Side-chain edits in a minibinder designed against a bacterial ThiS family protein

A methionine flanked by valines, just ahead of the terminal glycine pair, marks this site on the target, a bacterial ThiS family protein. The site also takes in neighbouring strands, loops and helical residues.

Target sequence: MTVKINIPPFFQHLTGSVKIFEAGGSTVGECLNELVRQYPEIKSKLFTRNGRLLKGLNVFINGESAYPGELARPVRDGDKLHITYVMVGG

Starting binder, a helical design of 89 residues: DYYEAMKFLLSLSDKEFNIYKEVLNELIQKYLSAGGKQKIDKKKLRRRFRRRLKRKLKKKGVKVSEKKIDRMEDIFVKIYLMNIELLKQ

The two are predicted to dock like this:
């Protein structure tokens, strides 16, 4: 299972300039957890301490908004995830 | 600037913020569904945002001053354009 996560420019300094991260998993949350496992400094940029997605973020699956309930949204092989901001991040 | 926009958005109640985010995401999705390459008419975009925002606020019984709506609209345009740019990558 391969889902492509587009790394927003604001995170790319934390991924060694990697622009696309390939993740496994069956939900958005599982894919983002793999990203964080590889790049632990991103954790606080995506999640609250309780493991919830920060409310100032958007997640899109193939150009469709995953809001609300983003982390539980299913993903399929070949899906493309975008992370954008609605607040902060410049 | 983004700092002032952030402070304003943080001042919104949870209900106001959720409605704002819902309208923002609907309009982004509408743009992408139409092909995602058409020119963006900012006057039309502002009008559509304001209309959708007011409709949802009224439906949920949330009262927001016209000045506050003006501010939400201005910030919406900036955030919308930023999202479209990021989604092109």

Every structure and outcome here is computed, and no affinity has been measured. Each step edits the parent sequence, meaning the best design so far, and only an improvement replaces it. Residues belong to the binder unless assigned to the target.

Step 1, p.Ile79Val, leaves predicted binding about the same and is not kept. In helix 4, valine retains isoleucine's contact with target Val86 and also reaches target Met87, so losing a methyl group seems to matter little.

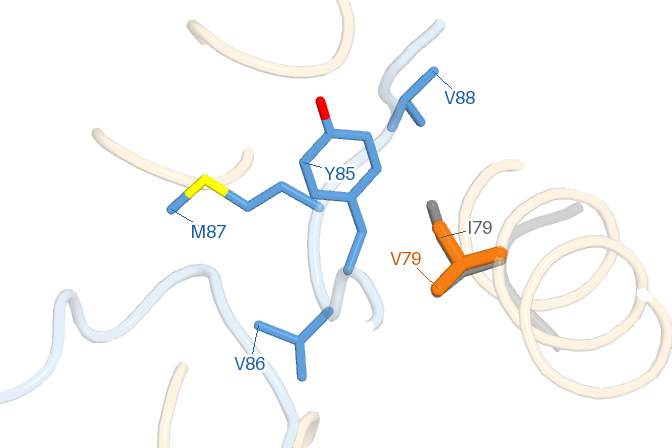
The p.Ile79Val edit beside target Tyr85 to Val88, with the old side chain gray, the new one orange and target residues blue. Throughout, dashed lines are the polar contacts of just the one model drawn; the description keeps to bonds found in a majority of the models.

Step 2, p.Asn25Tyr + p.Met82Leu, is predicted to diminish binding sharply. In helix 2, Tyr25 rests against target Asn58 and Ser65 without asparagine's hydrogen bonds to them, while Leu82 loosens the contact with target Tyr85. Lys21 and Asn83 also lose polar contacts. The bulky ring may disrupt this network, though neither edit is tested alone.

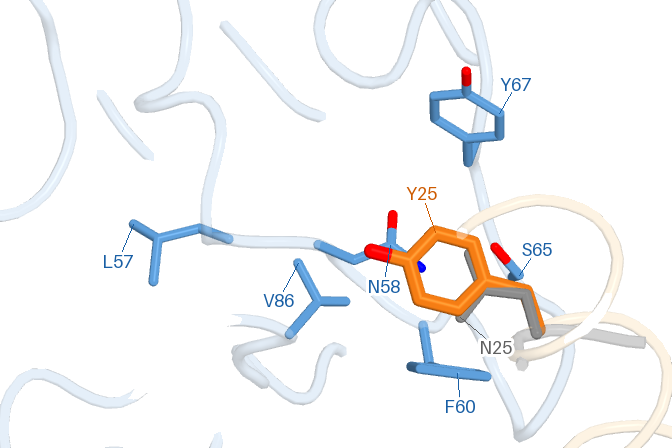
The p.Asn25Tyr edit with target Asn58, Phe60, Ser65 and Tyr67.

Step 3, p.Leu32Tyr + p.Leu86Trp, is far inferior by the score. In the parent, Leu32 lies against target Gly63, and Leu86 against target Pro9 and Thr84. The variant cannot be placed reliably on the target, so crowding by either aromatic ring remains conjecture.

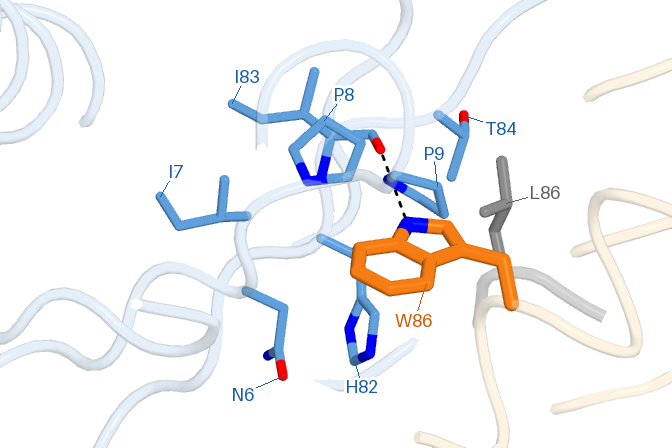
The p.Leu86Trp edit near target Pro9, His82 and Thr84.

In step 4, p.Leu10Ser + p.Gln29Asp ties with the parent sequence, which stays. Ser10 largely withdraws from target Met87. Asp29 trades packing against target Glu64 for target Ser65 and preserves the hydrogen bond to the latter's backbone, which may explain the tolerance.

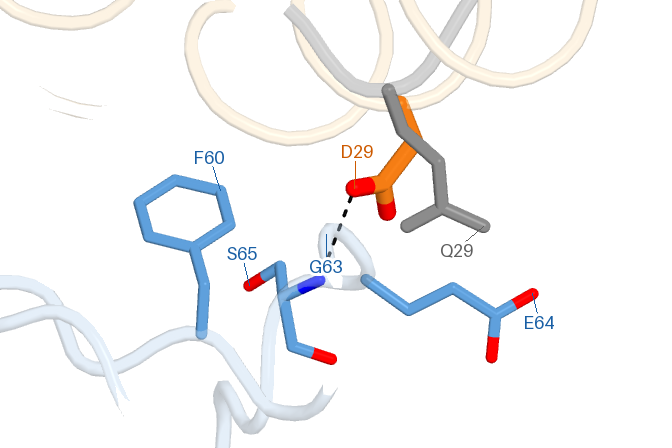
The p.Gln29Asp edit beside target Glu64 and Ser65.

Step 5, p.Leu32Ile + p.Leu86Ile, is predicted to boost binding and becomes the parent sequence. Ile32 only grazes target Gly63, Ile86 keeps target Thr84 but leaves target Pro9, and Leu87 loses target Thr84. Both edits preserve hydrophobicity while moving the side-chain branch toward the backbone. The thinner contacts do not explain the gain.

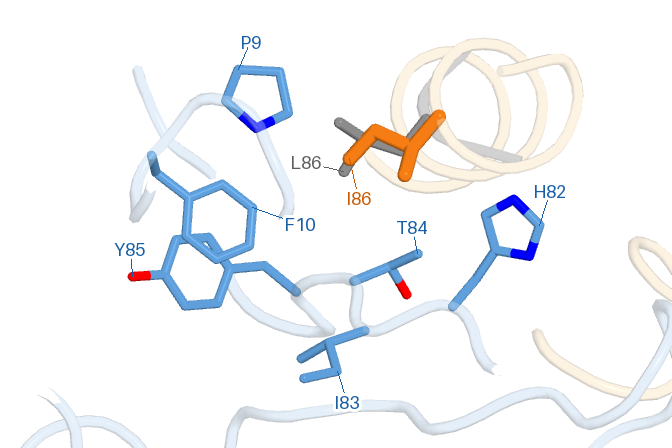
The p.Leu86Ile edit with target Pro9, Phe10 and Thr84.

With p.Phe17Leu + p.Ile75Val, step 6 falls far below the parent by the score. Leu17 still meets target Lys55 but no longer reaches target Val86. Tyr20 also loses that valine, and Lys21 loses its salt bridge to target Glu70. Position 75 has no stable contact before or after, making the missing aromatic ring the likelier cause.

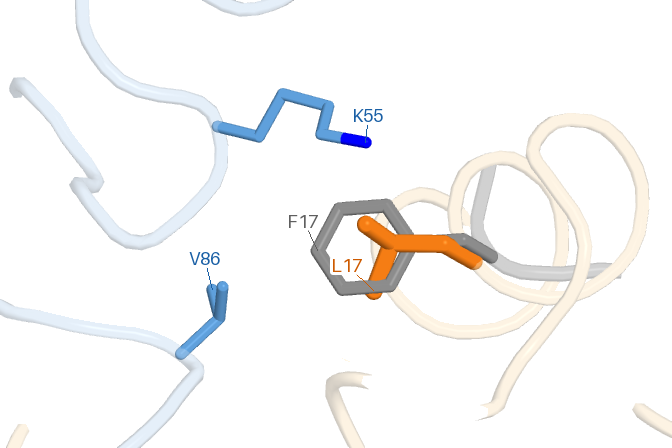
The p.Phe17Leu edit beside target Lys55 and Val86.

Step 7, p.Tyr20Ser + p.Ile28Val, makes little predicted difference and is set aside. Val28 still rests on target Phe60. Ser20 gives up target Val86 and Leu10 leaves target Met87, but Phe76 and Met6 respectively pick up those residues, perhaps compensating.

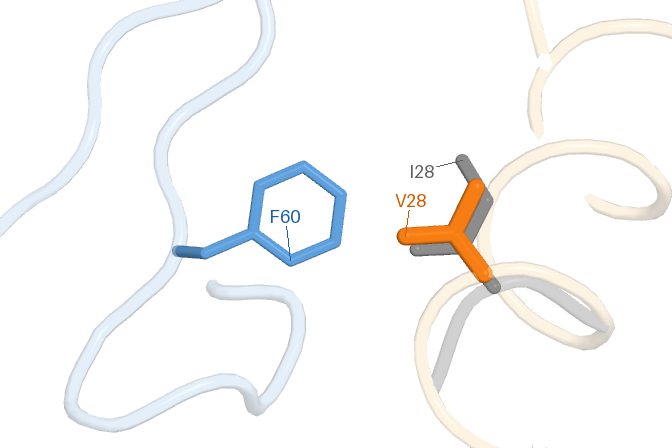
The p.Ile28Val edit next to target Phe60.

Step 8, p.Ile79Ala, is superior by the score and is carried forward. Isoleucine contacts target Val86 and Val88, whereas alanine meets target Met87. Met6 and Ile75 join it around that methionine, and Tyr20 gains a hydrogen bond to the backbone of target Val86, although Tyr2 and Leu10 lose some packing. A very small side chain seems to let the target's tail settle more snugly against the helices.

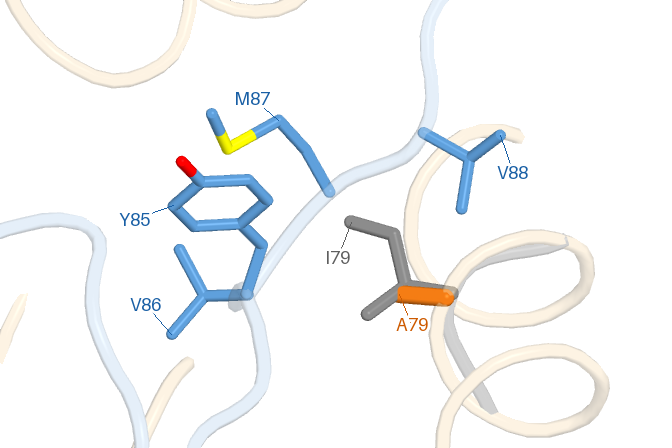
The p.Ile79Ala edit along target Tyr85 to Val88.

Step 9, p.Leu24Phe + p.Asn83Leu, is expected to diminish binding greatly. In the parent, Leu24 touches target Val86, while Asn83 hydrogen-bonds to target Asn58, Thr84 and the Tyr85 backbone. The variant yields no dependable model of the complex. Leucine's side chain cannot supply those bonds, but crowding by Phe24 may also contribute.

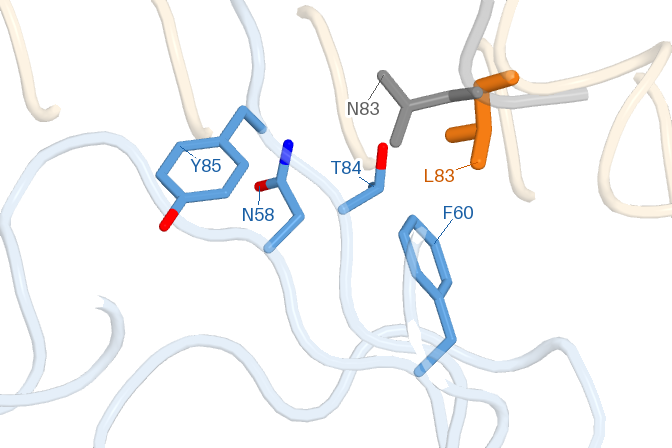
The p.Asn83Leu edit among target Asn58, Phe60, Thr84 and Tyr85.

In step 10, p.Ala5Gly + p.Ile86Glu proves inferior by the score. Glu86 keeps target Thr84 and bonds through its backbone to target His82, but loses isoleucine's contact with target Phe10. Position 5 only skims the tail either way. A charge beside a nonpolar patch could be responsible, as could glycine weakening helix 1.

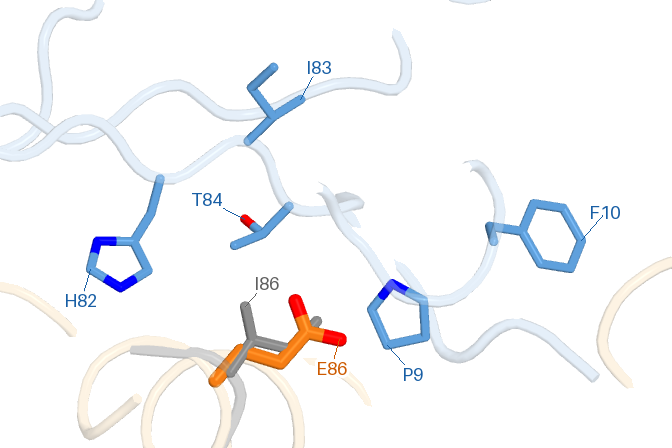
The p.Ile86Glu edit with target Phe10, His82 and Thr84.

Step 11, p.Tyr20Ile, brings a steep fall in predicted binding. Isoleucine loses both the packing against target Val86 and the hydrogen bond to its backbone. Serine is tolerated here in step 7, before that bond appears, suggesting that tyrosine becomes important once Ala79 is present.

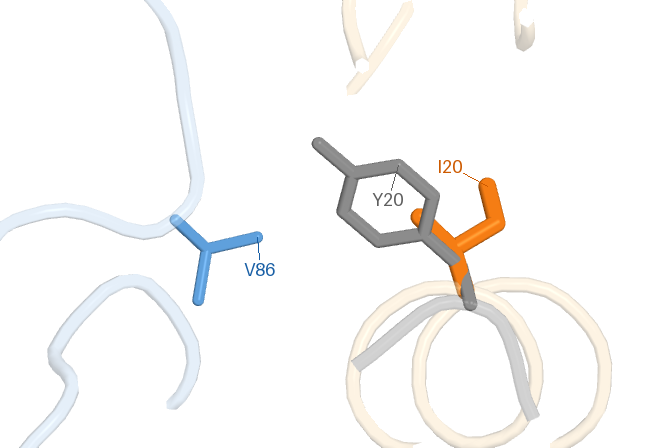
The p.Tyr20Ile edit beside target Val86.

Step 12, p.Lys21Arg, is level by the score and is not adopted. Arginine preserves the contact with target Tyr67 and the salt bridge to target Glu70, while its hydrogen bond moves along the target backbone from Leu57 to Lys55. Either long cation seems to serve, even though Asn83 loses its bond to target Asn58.

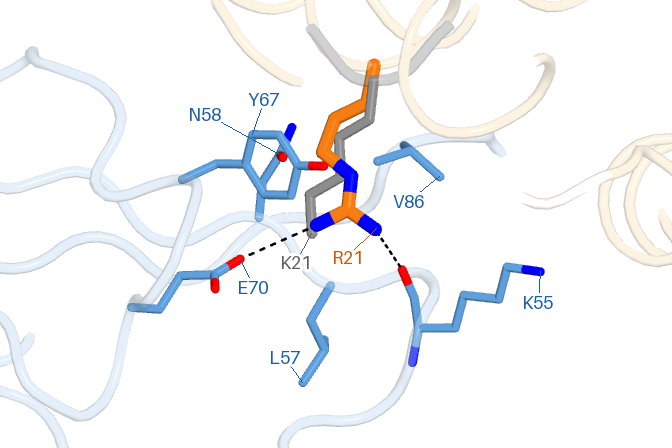
The p.Lys21Arg edit with target Lys55, Leu57, Tyr67 and Glu70.

After p.Asn18Arg + p.Ile32Val in step 13, predicted binding hardly moves and the parent stands. Arg18 forfeits asparagine's hydrogen bond to target Tyr67, which therefore looks dispensable. Val32, like isoleucine, merely brushes target Gly63.

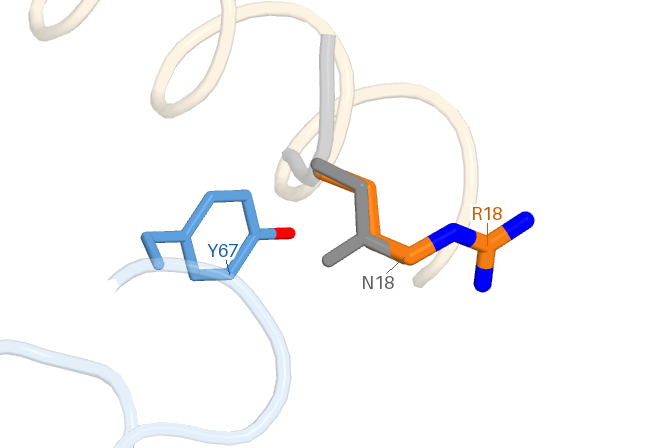
The p.Asn18Arg edit next to target Tyr67.

Step 14, p.Met6Tyr + p.Asn25Ser, is neutral by the score and is not retained. Tyr6 takes over methionine's contact with target Met87. Ser25 loses target Ser65 but still hydrogen-bonds to target Asn58, hinting that a small polar residue suffices here.

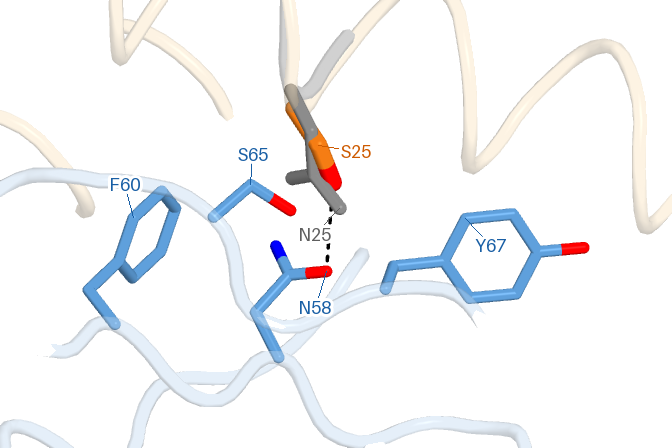
The p.Asn25Ser edit near target Asn58 and Ser65.

Step 15, p.Leu10Asp, leaves modelled binding much as it is, so the parent remains. By now Leu10 only grazes target Lys55, and aspartate forms no lasting contact despite its complementary charge. The position appears peripheral.

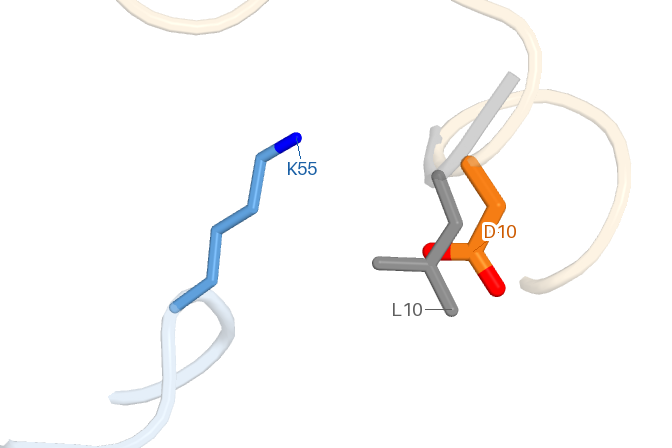
The p.Leu10Asp edit with target Lys55.

In step 16, p.Tyr2Met matches the parent by the score without replacing it. Methionine keeps tyrosine's contacts with target Met87 and Gly89 and adds target Tyr85 and Val88. Touching more of the tail brings no evident benefit here.

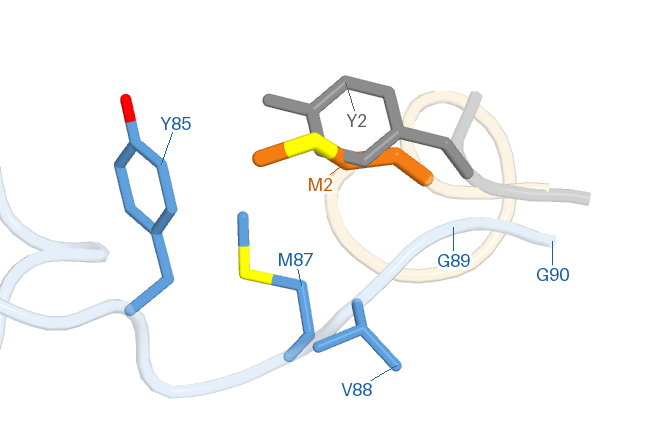
The p.Tyr2Met edit beside target Tyr85, Met87, Val88 and Gly89.

Step 17, p.Glu22Val + p.Met82Glu, is predicted to boost binding, and both edits enter the parent sequence. Val22 lies against target Tyr67, as glutamate does. Glu82 leaves target Tyr85, keeps target Val88 and gains a hydrogen bond to the backbone of target Gly89, while Lys21 adds one to the backbone of target Lys55. The new bonds may help, as may a less polar neighbour for the target's tyrosine at position 67.

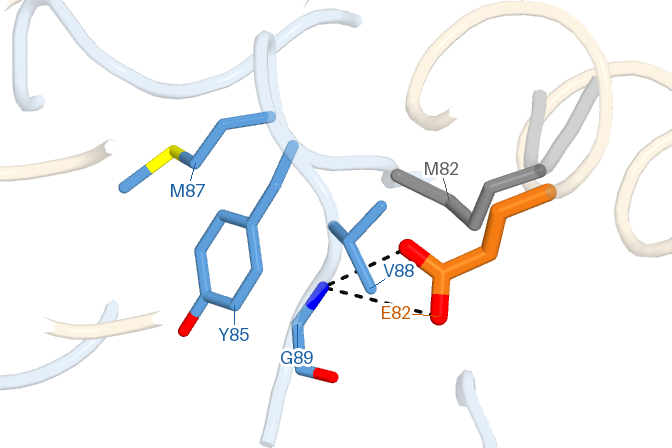
The p.Met82Glu edit with target Tyr85, Val88 and Gly89.

Step 18, p.Ile75Leu + p.Ala79Met, is markedly inferior by the score. Met79 spreads from target Met87 to both flanking valines, but Leu75 loses that methionine, Tyr20 loses its hold on target Val86, and Glu82 slips off target Val88. Refilling the space at position 79 plausibly displaces the tail.

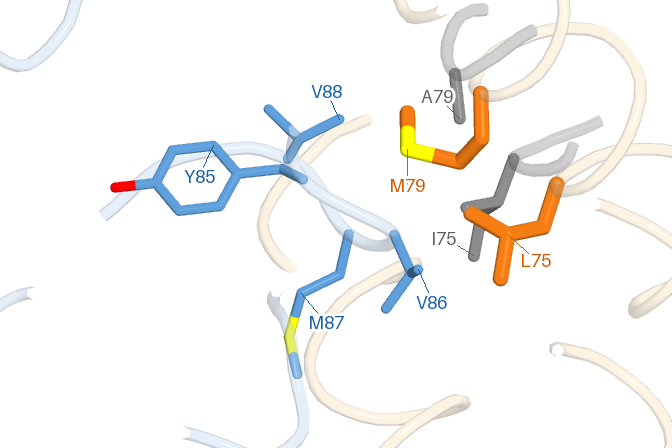
The p.Ile75Leu + p.Ala79Met edits along target Tyr85 to Val88.

Step 19, p.Ala79Phe + p.Leu87Met, is predicted to diminish binding severely. Phe79 contacts target Tyr85 and Val86 instead of target Met87, which Ile75 also loses, and Tyr20's hydrogen bond disappears. The binder's new Met87 keeps target Phe60 and His82 and adds target Gly63 and Thr84. Bulk at position 79 is again the likelier cause, though it is not isolated.

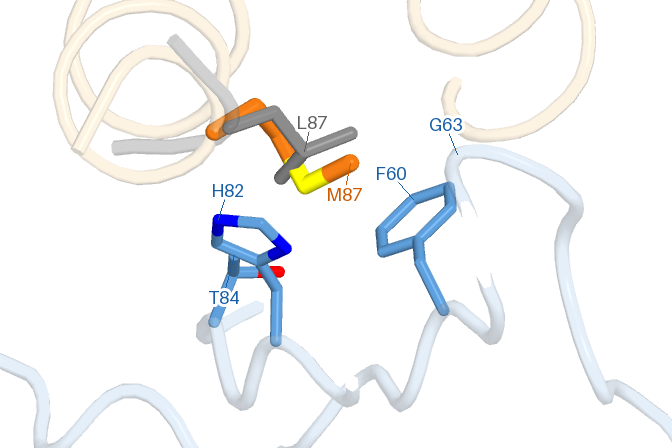
The p.Leu87Met edit among target Phe60, Gly63, His82 and Thr84.

The best design overall comes from step 17 and carries p.Glu22Val + p.Leu32Ile + p.Ile79Ala + p.Met82Glu + p.Leu86Ile. It is far superior to the start by the score, and its interface is modelled with confidence.

Final sequence: DYYEAMKFLLSLSDKEFNIYKVVLNELIQKYISAGGKQKIDKKKLRRRFRRRLKRKLKKKGVKVSEKKIDRMEDIFVKAYLENIEILKQ

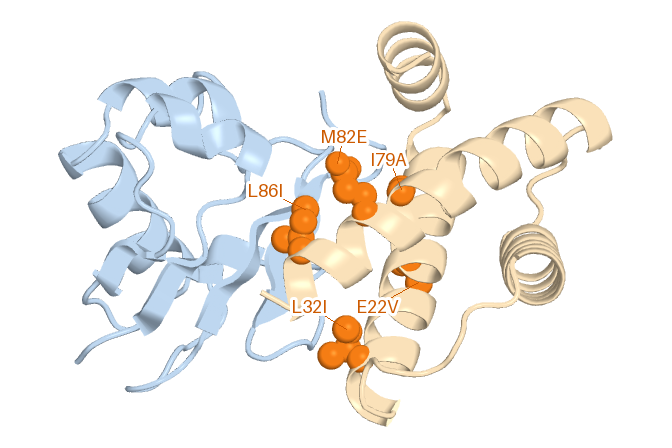
The final complex, with the target pale blue, the binder pale orange and side chains that differ from the start as orange spheres.

The predictions favor a binder that cradles the target's tail while leaving it room. Target Val86 is surrounded by Phe17, Tyr20 and Leu24, and target Met87 by Met6, Leu9, Ile75 and Ala79. Single edits give the clearest support to alanine at position 79 and, alongside it, a hydrogen-bonding tyrosine at 20, and show that lysine or arginine at 21 can pair with target Glu70.

Paired edits point less firmly to an aromatic ring at 17, small polar residues at 25 and 83 facing target Asn58, isoleucines at 32 and 86, and valine at 22 with glutamate at 82. Aliphatic residues at 28 and 87 cover target Phe60, while positions 2, 6, 10, 18 and 29 tolerate the replacements tried. The predictions argue against bulk at 79 and, more tentatively, against aromatics at 24, 25, 32 or 86, a charge at 86 and a nonpolar residue at 83.